The surface this nanobody covered in the models was a patch of β-strands, with the loops beside them, on an Ig-fold domain-containing exo-β-D-glucosaminidase protein from an unclassified Streptomyces. Every structure and every effect on binding described here was predicted by computation, and none was measured.

The target sequence was: MRSLGGLPDARLTVTALGRTRKGDREEARVRVGNRGRAVAAMTRLSLREARGGDRVLPTLYSDNYLWLLPGESRTVTLFWPRTAAHAGLTVRAEPFNGSPVSAGA

The starting nanobody was: QVQLAETGGGLVQPGGARTLSCAASESISSFNFMGWYRQAPGKPRELVAEISSDGTLFYGDSLKGRFTISRDNAANTVNLQMNNLAPEDTALYYCNAEIIVDGIQNPYWGQGTQVTVSS

This is the structural model for those sequences.
Amino acid sequence: MRSLGGLPDARLTVTALGRTRKGDREEARVRVGNRGRAVAAMTRLSLREARGGDRVLPTLYSDNYLWLLPGESRTVTLFWPRTAAHAGLTVRAEPFNGSPVSAGA
Amino acid sequence: QVQLAETGGGLVQPGGARTLSCAASESISSFNFMGWYRQAPGKPRELVAEISSDGTLFYGDSLKGRFTISRDNAANTVNLQMNNLAPEDTALYYCNAEIIVDGIQNPYWGQGTQVTVSS
């Protein structure tokens, strides 16, 4: 596979599985699912502010840059420092080959 | 607001079968995805089965082959046929429906129906 530019667009979902507080940090679990017929290549996850879309930094991910076969899903845990500044948070899943999808964390 | 109502839960003996049904307050054709999740005590919520608006089916990794999801447009329900049930299938089963608007995923959840498999 020399080029990824020929891949059909992936179709992704993100499902929030729950949030917990662990000390000074928050933890969220999400399921990223490939609902299309194409592989979802190099899918980047990012935690973002719901307003403005700015990335929340630092954020740690149990896995990232996912390669998901059609019908496959992956559960990912996100950890980030607790802050009172965020009005709401989303997780954005952006594959190389397709449009990103965002869901509330 | 979209409302989802699960029915069909209860006690089942190991090896038994059961059909869960999810009725929606909106036409089921209006959702991008509908499906079933489950959560056993002390475990995270996990996908059981999902059907997309184009009819494509998705199953949880360990559940494929024993469970079948289907859509009944006339009854406006999404159904989960569960066969060969085992104690590890004991869980609260949730109906889920999702609408994606401009890349934003909007989920809806039912209250859940308990399935208990006891030996």
């Amino acid at each position: 596979m020399r080029s990824l530019g020929g891949l059909p667009d992936a179709r992704l979902t993100v499902t929030a599985l729950g949030r917990t507080r662990k000390g000074d940090r928050e933890e969220a679990r999400v399921r990223v699912g490939n609902r299309g017929r194409a592989v979802a290549a190099m899918t980047r996850l990012s935690l973002r502010e719901a307003r403005g879309g700015d990335r929340v930094l630092p954020t740690l991910y149990s896995d990232n840059y996912l390669w998901l076969l059609p019908g496959e899903s992956r559960t990912v845990t996100l950890f980030w420092p607790r802050t009172a500044a965020h009005a709401g948070l989303t997780v954005r899943a952006e594959p190389f080959n397709g449009s990103p999808v965002s869901a509330g964390a | 607001q979209v409302q989802l109502a699960e029915t069909g839960g209860g006690l089942v003996q190991p090896g038994g079968a059961r059909t869960l049904s999810c009725a929606a307050s909106e036409s089921i054709s209006s959702f991008n995805f509908m499906g079933w999740y489950r959560q056993a005590p002390g475990k995270p919520r996990e996908l059981v089965a999902e059907i997309s608006s184009d009819g494509t089916l998705f199953y949880g990794d360990s559940l494929k082959g024993r469970f079948t999801i289907s859509r009944d447009n006339a009854a406006n329900t999404v159904n989960l046929q569960m066969n060969n049930l085992a104690p590890e299938d004991t869980a609260l089963y949730y109906c889920n429906a999702e609408i994606i608007v401009d890349g934003i995923q909007n989920p809806y959840w039912g209250q859940g129906t308990q399935v208990t498999v006891s030996s």

Numbering runs sequentially along each chain, without an antibody numbering scheme. The starting design could not be placed on the target with confidence, and it served as the current lead until a variant bettered it.

The first edit was Ile100 to Leu in the binder's CDR3, where the uncertain pose allowed no contacts to be assigned. With this edit applied, predicted binding stayed about flat, and the lead was unchanged. The pose remained unsettled, so rearranging the branch of this aliphatic side chain apparently made little difference.

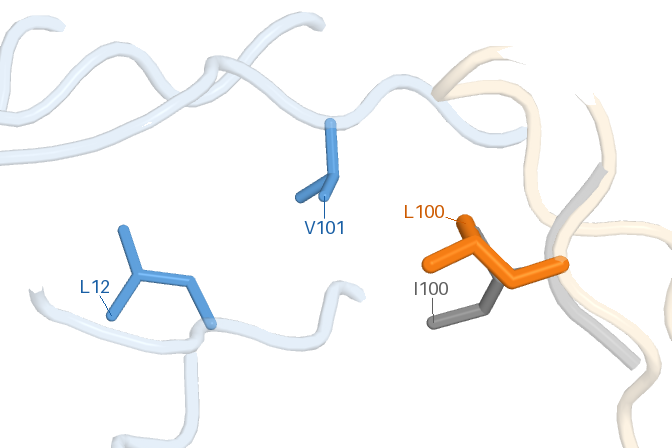
Ile100 to Leu near the target's Leu12 and Val101, with the old side chain in gray, the new one in orange and target residues in blue. Dashes in these pictures mark polar contacts in a single prediction; the text goes by what most predictions agree on, which may be fewer bonds.

Next came Glu50 to Tyr in CDR2, again at a residue with no assignable partners. Set against the current lead, this variant was a weaker predicted binder and was dropped. It had no reliable pose either, so the models could not say whether the lost charge or the added ring was responsible.

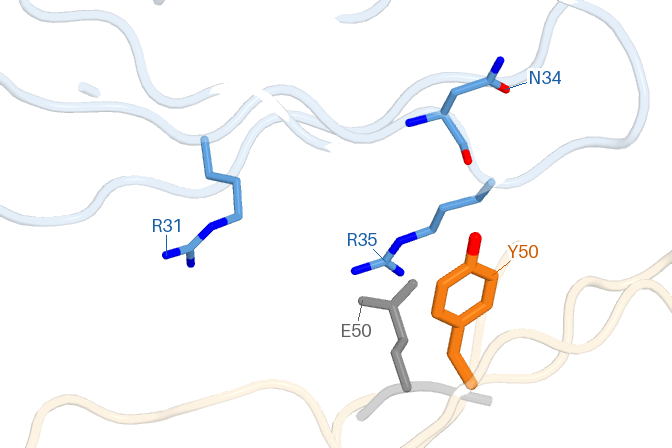
Glu50 to Tyr, with the target's Arg31, Asn34 and Arg35.

Also in CDR2, Asp54 to Asn replaced a carboxylate of unknown contacts with an amide. Given this edit, the binder was expected to bind worse, and Asp54 stayed. Negative charge may have been useful here, but there was still no dependable structure to check that against.

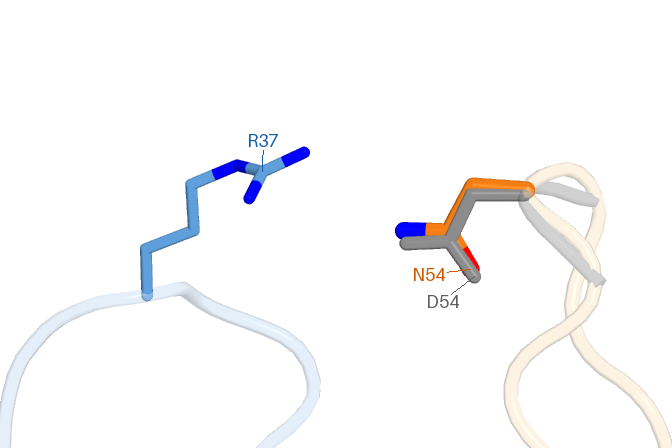
Asp54 to Asn beside the target's Arg37, with the old binder superimposed on the new pose.

Ile104 to Tyr changed another CDR3 residue whose partners could not be assigned. With it, the binder was predicted to hold the target more firmly, and this variant became the current lead. The complex now had a credible pose, with Tyr104 lying against the target's Ser102. The broad ring probably gave the loop a better surface to rest on that strand.

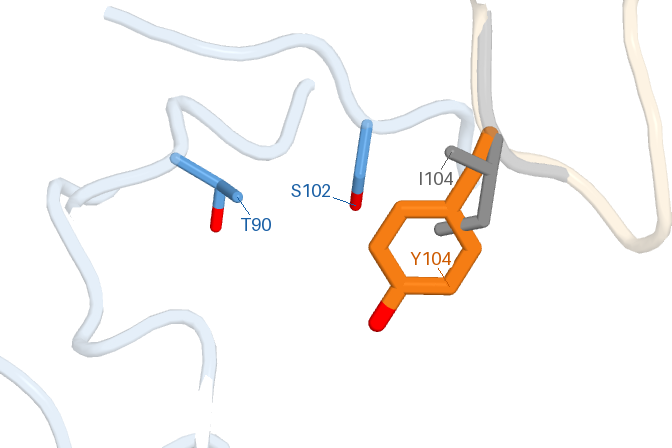
Ile104 to Tyr, with the target's Thr90 and Ser102.

In CDR1, Phe33 to Tyr added a hydroxyl to a ring that rested on the target's Thr13. Once the edit was made, predicted binding went up, and it was carried forward. Tyr33 kept the Thr13 contact, packed against the target's Arg35 and hydrogen-bonded to its Arg11. Elsewhere, the binder's Phe58 left the target's Glu72 and Ser73, and the binder's Gln105 left the target's Val101. The hydroxyl seemed to suit a spot flanked by arginines well enough to outweigh those losses.

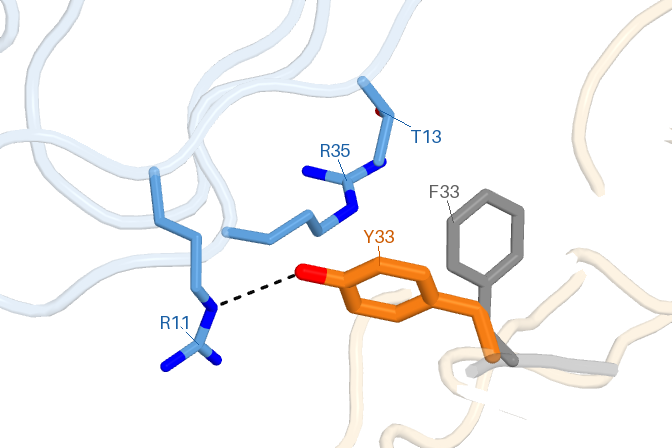
Phe33 to Tyr among the target's Arg11, Thr13 and Arg35.

Glu98 to Ile altered a CDR3 residue that only grazed the target's Thr15. Compared with the current lead, the variant was a weaker binder in the prediction and was set aside. Ile98 found no lasting partner, although the binder's Tyr104 gained packing on the target's Thr90 and Ala103 and a hydrogen bond to the backbone of its Gly104. These contacts did not explain the decline.

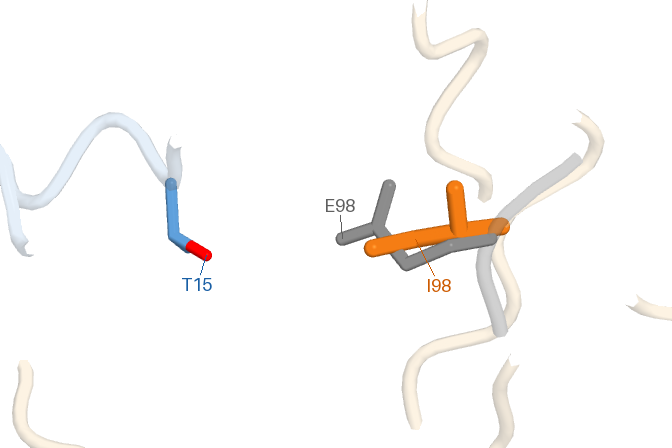
Glu98 to Ile beside the target's Thr15.

The next variant combined Glu50 to Asp with Gly103 to Tyr. Glu50 had packed against the target's Arg35 and formed a salt bridge with it, while the binder's Gly103 had made a backbone-to-backbone hydrogen bond with the target's Ser102. Given both edits, the binder was expected to bind far worse, and neither was kept. The pose was no longer reliable. Aspartate may have been too short to reach the arginine, or tyrosine too bulky for the close approach of the backbones, but the two effects could not be separated.

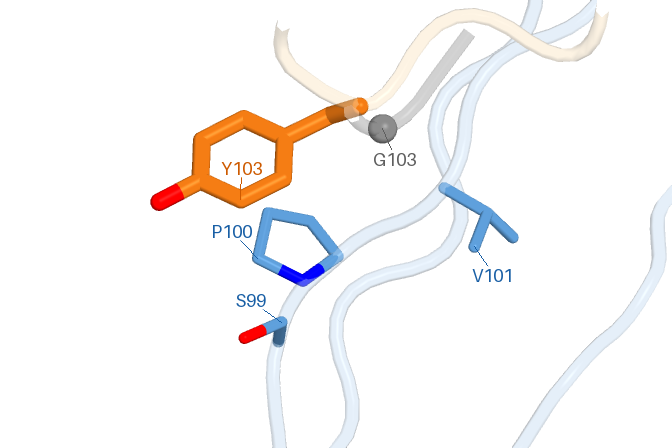
Gly103 to Tyr, with the target's Ser99, Pro100 and Val101.

Gln105 to Leu came next, in CDR3. The glutamine had lain across the target's Thr13 and Val14, hydrogen-bonding through its side chain to the Val14 backbone and through its own backbone to that of the target's Ser102. With leucine, the modelled binder held the target far less firmly, so Gln105 stayed. No convincing pose survived. Leucine is similar in size but has no amide, which suggested that the side-chain bond to the target's main chain helped fix CDR3 in place.

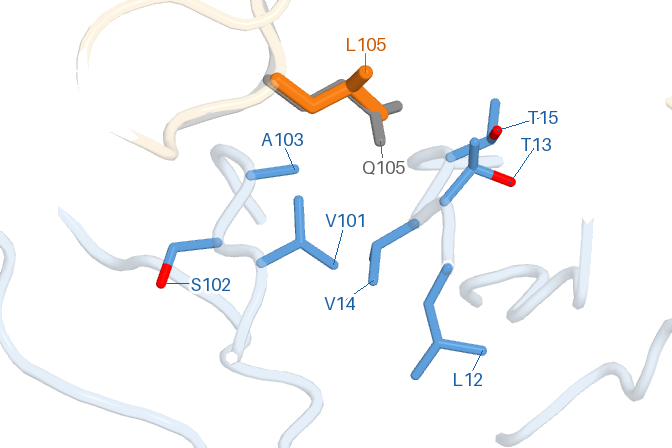
Gln105 to Leu, superimposed on the earlier design's pose, with target residues Leu12 to Thr15 and Val101 to Ala103.

Glu50 to Lys reversed the charge of the binder residue paired with the target's Arg35. With this edit applied, predicted binding fell sharply, and the variant was discarded. The model could no longer place the binder reliably. The likely reason was that lysine both removed the salt bridge and brought a positive charge toward the arginine.

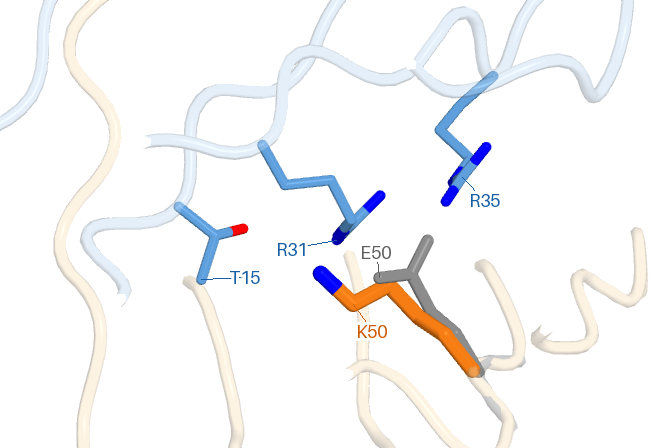
Glu50 to Lys, superimposed on the earlier design's pose, with the target's Thr15, Arg31 and Arg35.

Ile99 to Arg changed a CDR3 residue that had no persistent contact with the target. Set against the current lead, this variant was a roughly equivalent predicted binder and did not replace it. Arg99 also stayed clear of the target, which was probably why such a different side chain was tolerated.

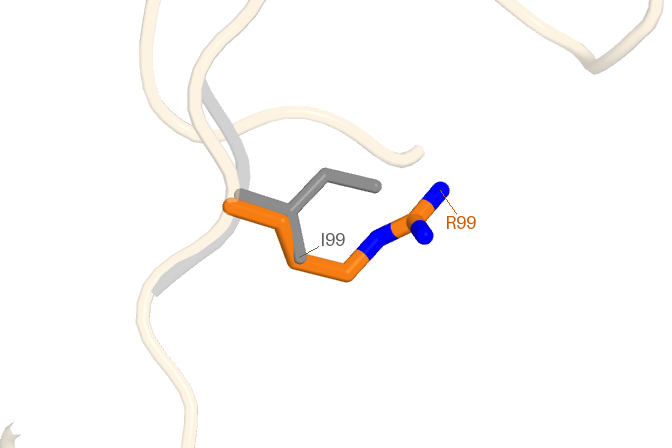
Ile99 to Arg, with no target residue near enough to be drawn.

Glu98 to Arg returned to the binder residue that brushed the target's Thr15. Given arginine there, the binder was expected to bind worse, and the glutamate was retained. Arg98 packed on the target's Thr13 and hydrogen-bonded to Thr15, but it also came close to the target's Arg35. The binder's Gln105 gained a hydrogen bond to the backbone of the target's Leu12 and lost its packing on Val14. Repulsion between the arginines may have contributed, though it could not account for the earlier decline with isoleucine.

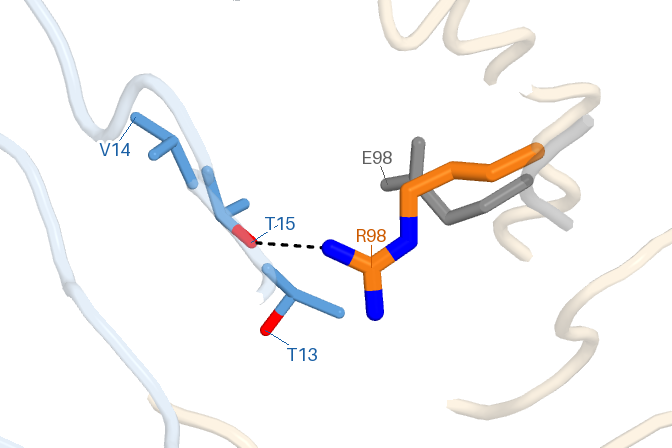
Glu98 to Arg, with the target's Thr13, Val14 and Thr15.

In CDR2, Leu57 to Thr replaced a residue that did not consistently touch the target. With threonine, the binder was predicted to hold the target more firmly, and this became the current lead. Thr57 made no stable contact either, so the interface offered no explanation. Any effect was presumably indirect, perhaps through threonine's preference for β-structure next to the binder's Phe58.

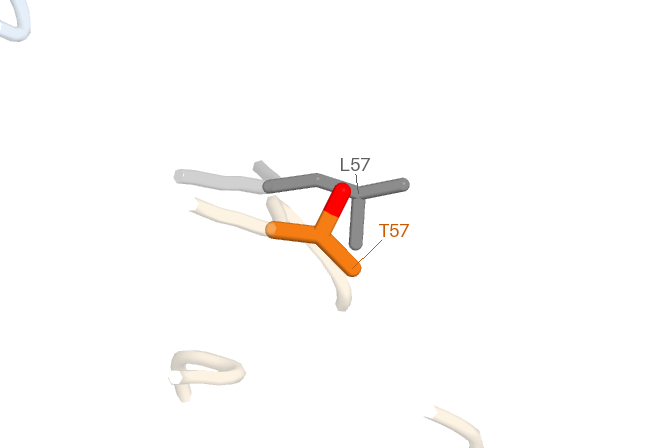
Leu57 to Thr, with no target residue within drawing range.

Asn106 to Asp put a negative charge on a CDR3 residue with no regular target partner. When the edit was applied, computed binding went up, and it was carried forward. Asp106 likewise stayed out of contact. A distant attraction to this arginine-bearing surface was conceivable, but no contact accounted for the gain.

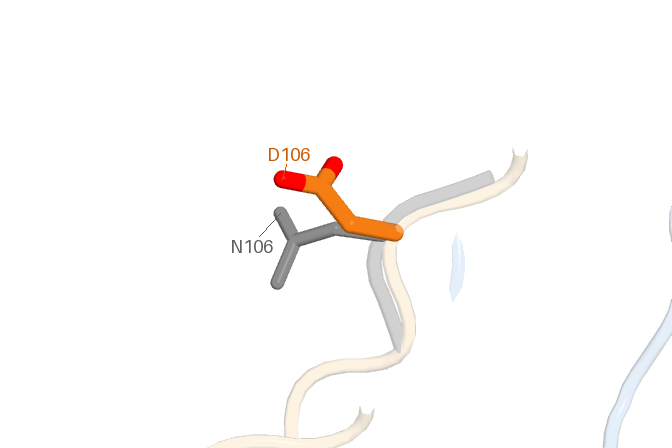
Asn106 to Asp, with no target residue close enough to appear.

Glu50 to Trp placed a large aromatic ring where the binder made its salt bridge to the target's Arg35. Against the current lead, this variant was a far weaker predicted binder and was rejected. Its pose became uncertain. Tryptophan can stack on arginine, but here it evidently did not substitute for the carboxylate. Tyrosine, lysine and tryptophan had each fared worse than glutamate, making loss of the charge pair the simplest shared explanation.

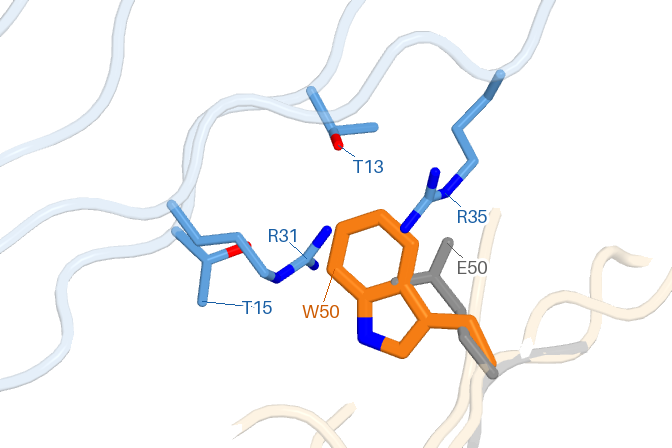
Glu50 to Trp, superimposed on the earlier design's pose, with the target's Thr13, Thr15, Arg31 and Arg35.

Val101 to Arg and Pro107 to Ser were made together in the binder's CDR3, where neither original residue had a sustained target contact. Given the pair, the binder was expected to bind better, and both edits entered the current lead. Arg101 remained off the target, while Ser107 lightly touched the target's Thr15. That threonine gained hydrogen bonds from the binder's Glu98 and Gln105 and lost one from the framework's Tyr37. The loop may have settled differently around Thr15, but neither edit could be credited alone.

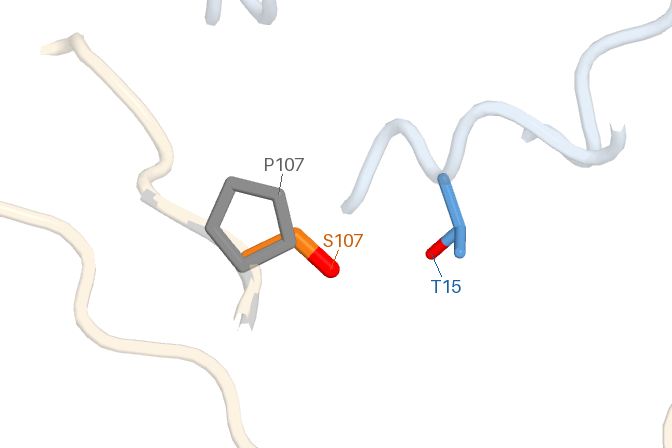
Pro107 to Ser beside the target's Thr15.

Glu98 to Ile was then tried in this new background, where the glutamate hydrogen-bonded to the target's Thr15. With isoleucine, the modelled binder held the target about as firmly, and the lead kept Glu98. Ile98 only skimmed Thr15, and the binder's Gln105 picked up packing on the target's Ala103. The hydrogen bond from Glu98 therefore looked dispensable, and the cost of this edit seemed to depend on the rest of the binder.

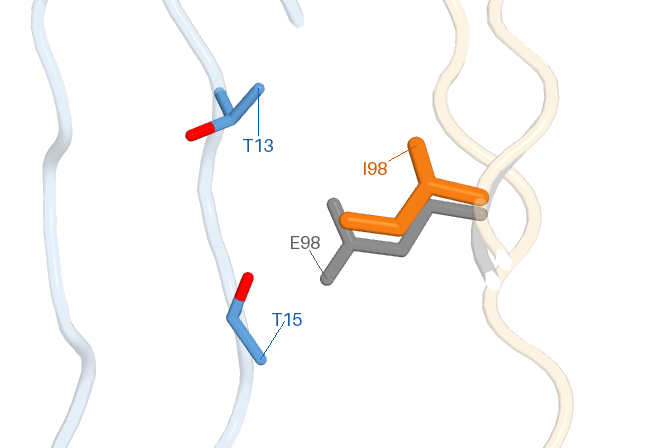
Glu98 to Ile, with the target's Thr13 and Thr15.

The best design overall carried Phe33 to Tyr, Leu57 to Thr, Val101 to Arg, Ile104 to Tyr, Asn106 to Asp and Pro107 to Ser. It was predicted to bind far better than the start, with a confidently modelled interface.

Its sequence was: QVQLAETGGGLVQPGGARTLSCAASESISSFNYMGWYRQAPGKPRELVAEISSDGTTFYGDSLKGRFTISRDNAANTVNLQMNNLAPEDTALYYCNAEIIRDGYQDSYWGQGTQVTVSS

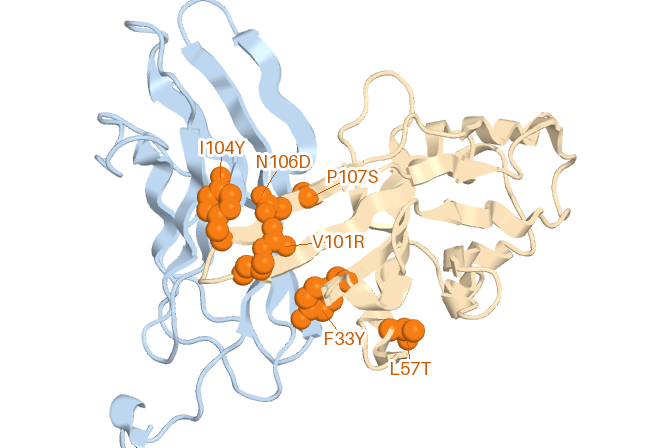
The whole final complex, with the target in pale blue, the binder in pale orange and the side chains that differ from the start as orange spheres.

Taken together, the predictions favored a binder that paired with the target's Arg35 and laid CDR3 along the strands bearing the target's Thr13 to Thr15 and Ser102. On the binder, that meant glutamate at 50 for the salt bridge and glutamine at 105 for hydrogen bonds to the target's Val14 backbone and Thr15. Gly103 and Gln105 both paired their backbones with the target's Ser102, and tyrosine at 104 packed against it. Tyrosine was also preferred at 33, resting on the target's Thr13 and Arg35, although its hydrogen bond to Arg11 was not seen in the final model.

Hydrophobic and aromatic binder residues completed the interface, though none of these was varied: Phe58 lay on the target's Arg35 and Gly71, and the framework's Tyr37, Pro44, Leu47 and Trp109 lay on its Leu17, Arg29, Arg31 and Thr15, respectively. Thr57, Asp106 and the Arg101 and Ser107 pair were favored with little or no direct contact. The predictions argued against aromatic or positive side chains at binder position 50, leucine at 105, arginine at 98, and the combination of Asp50 with Tyr103.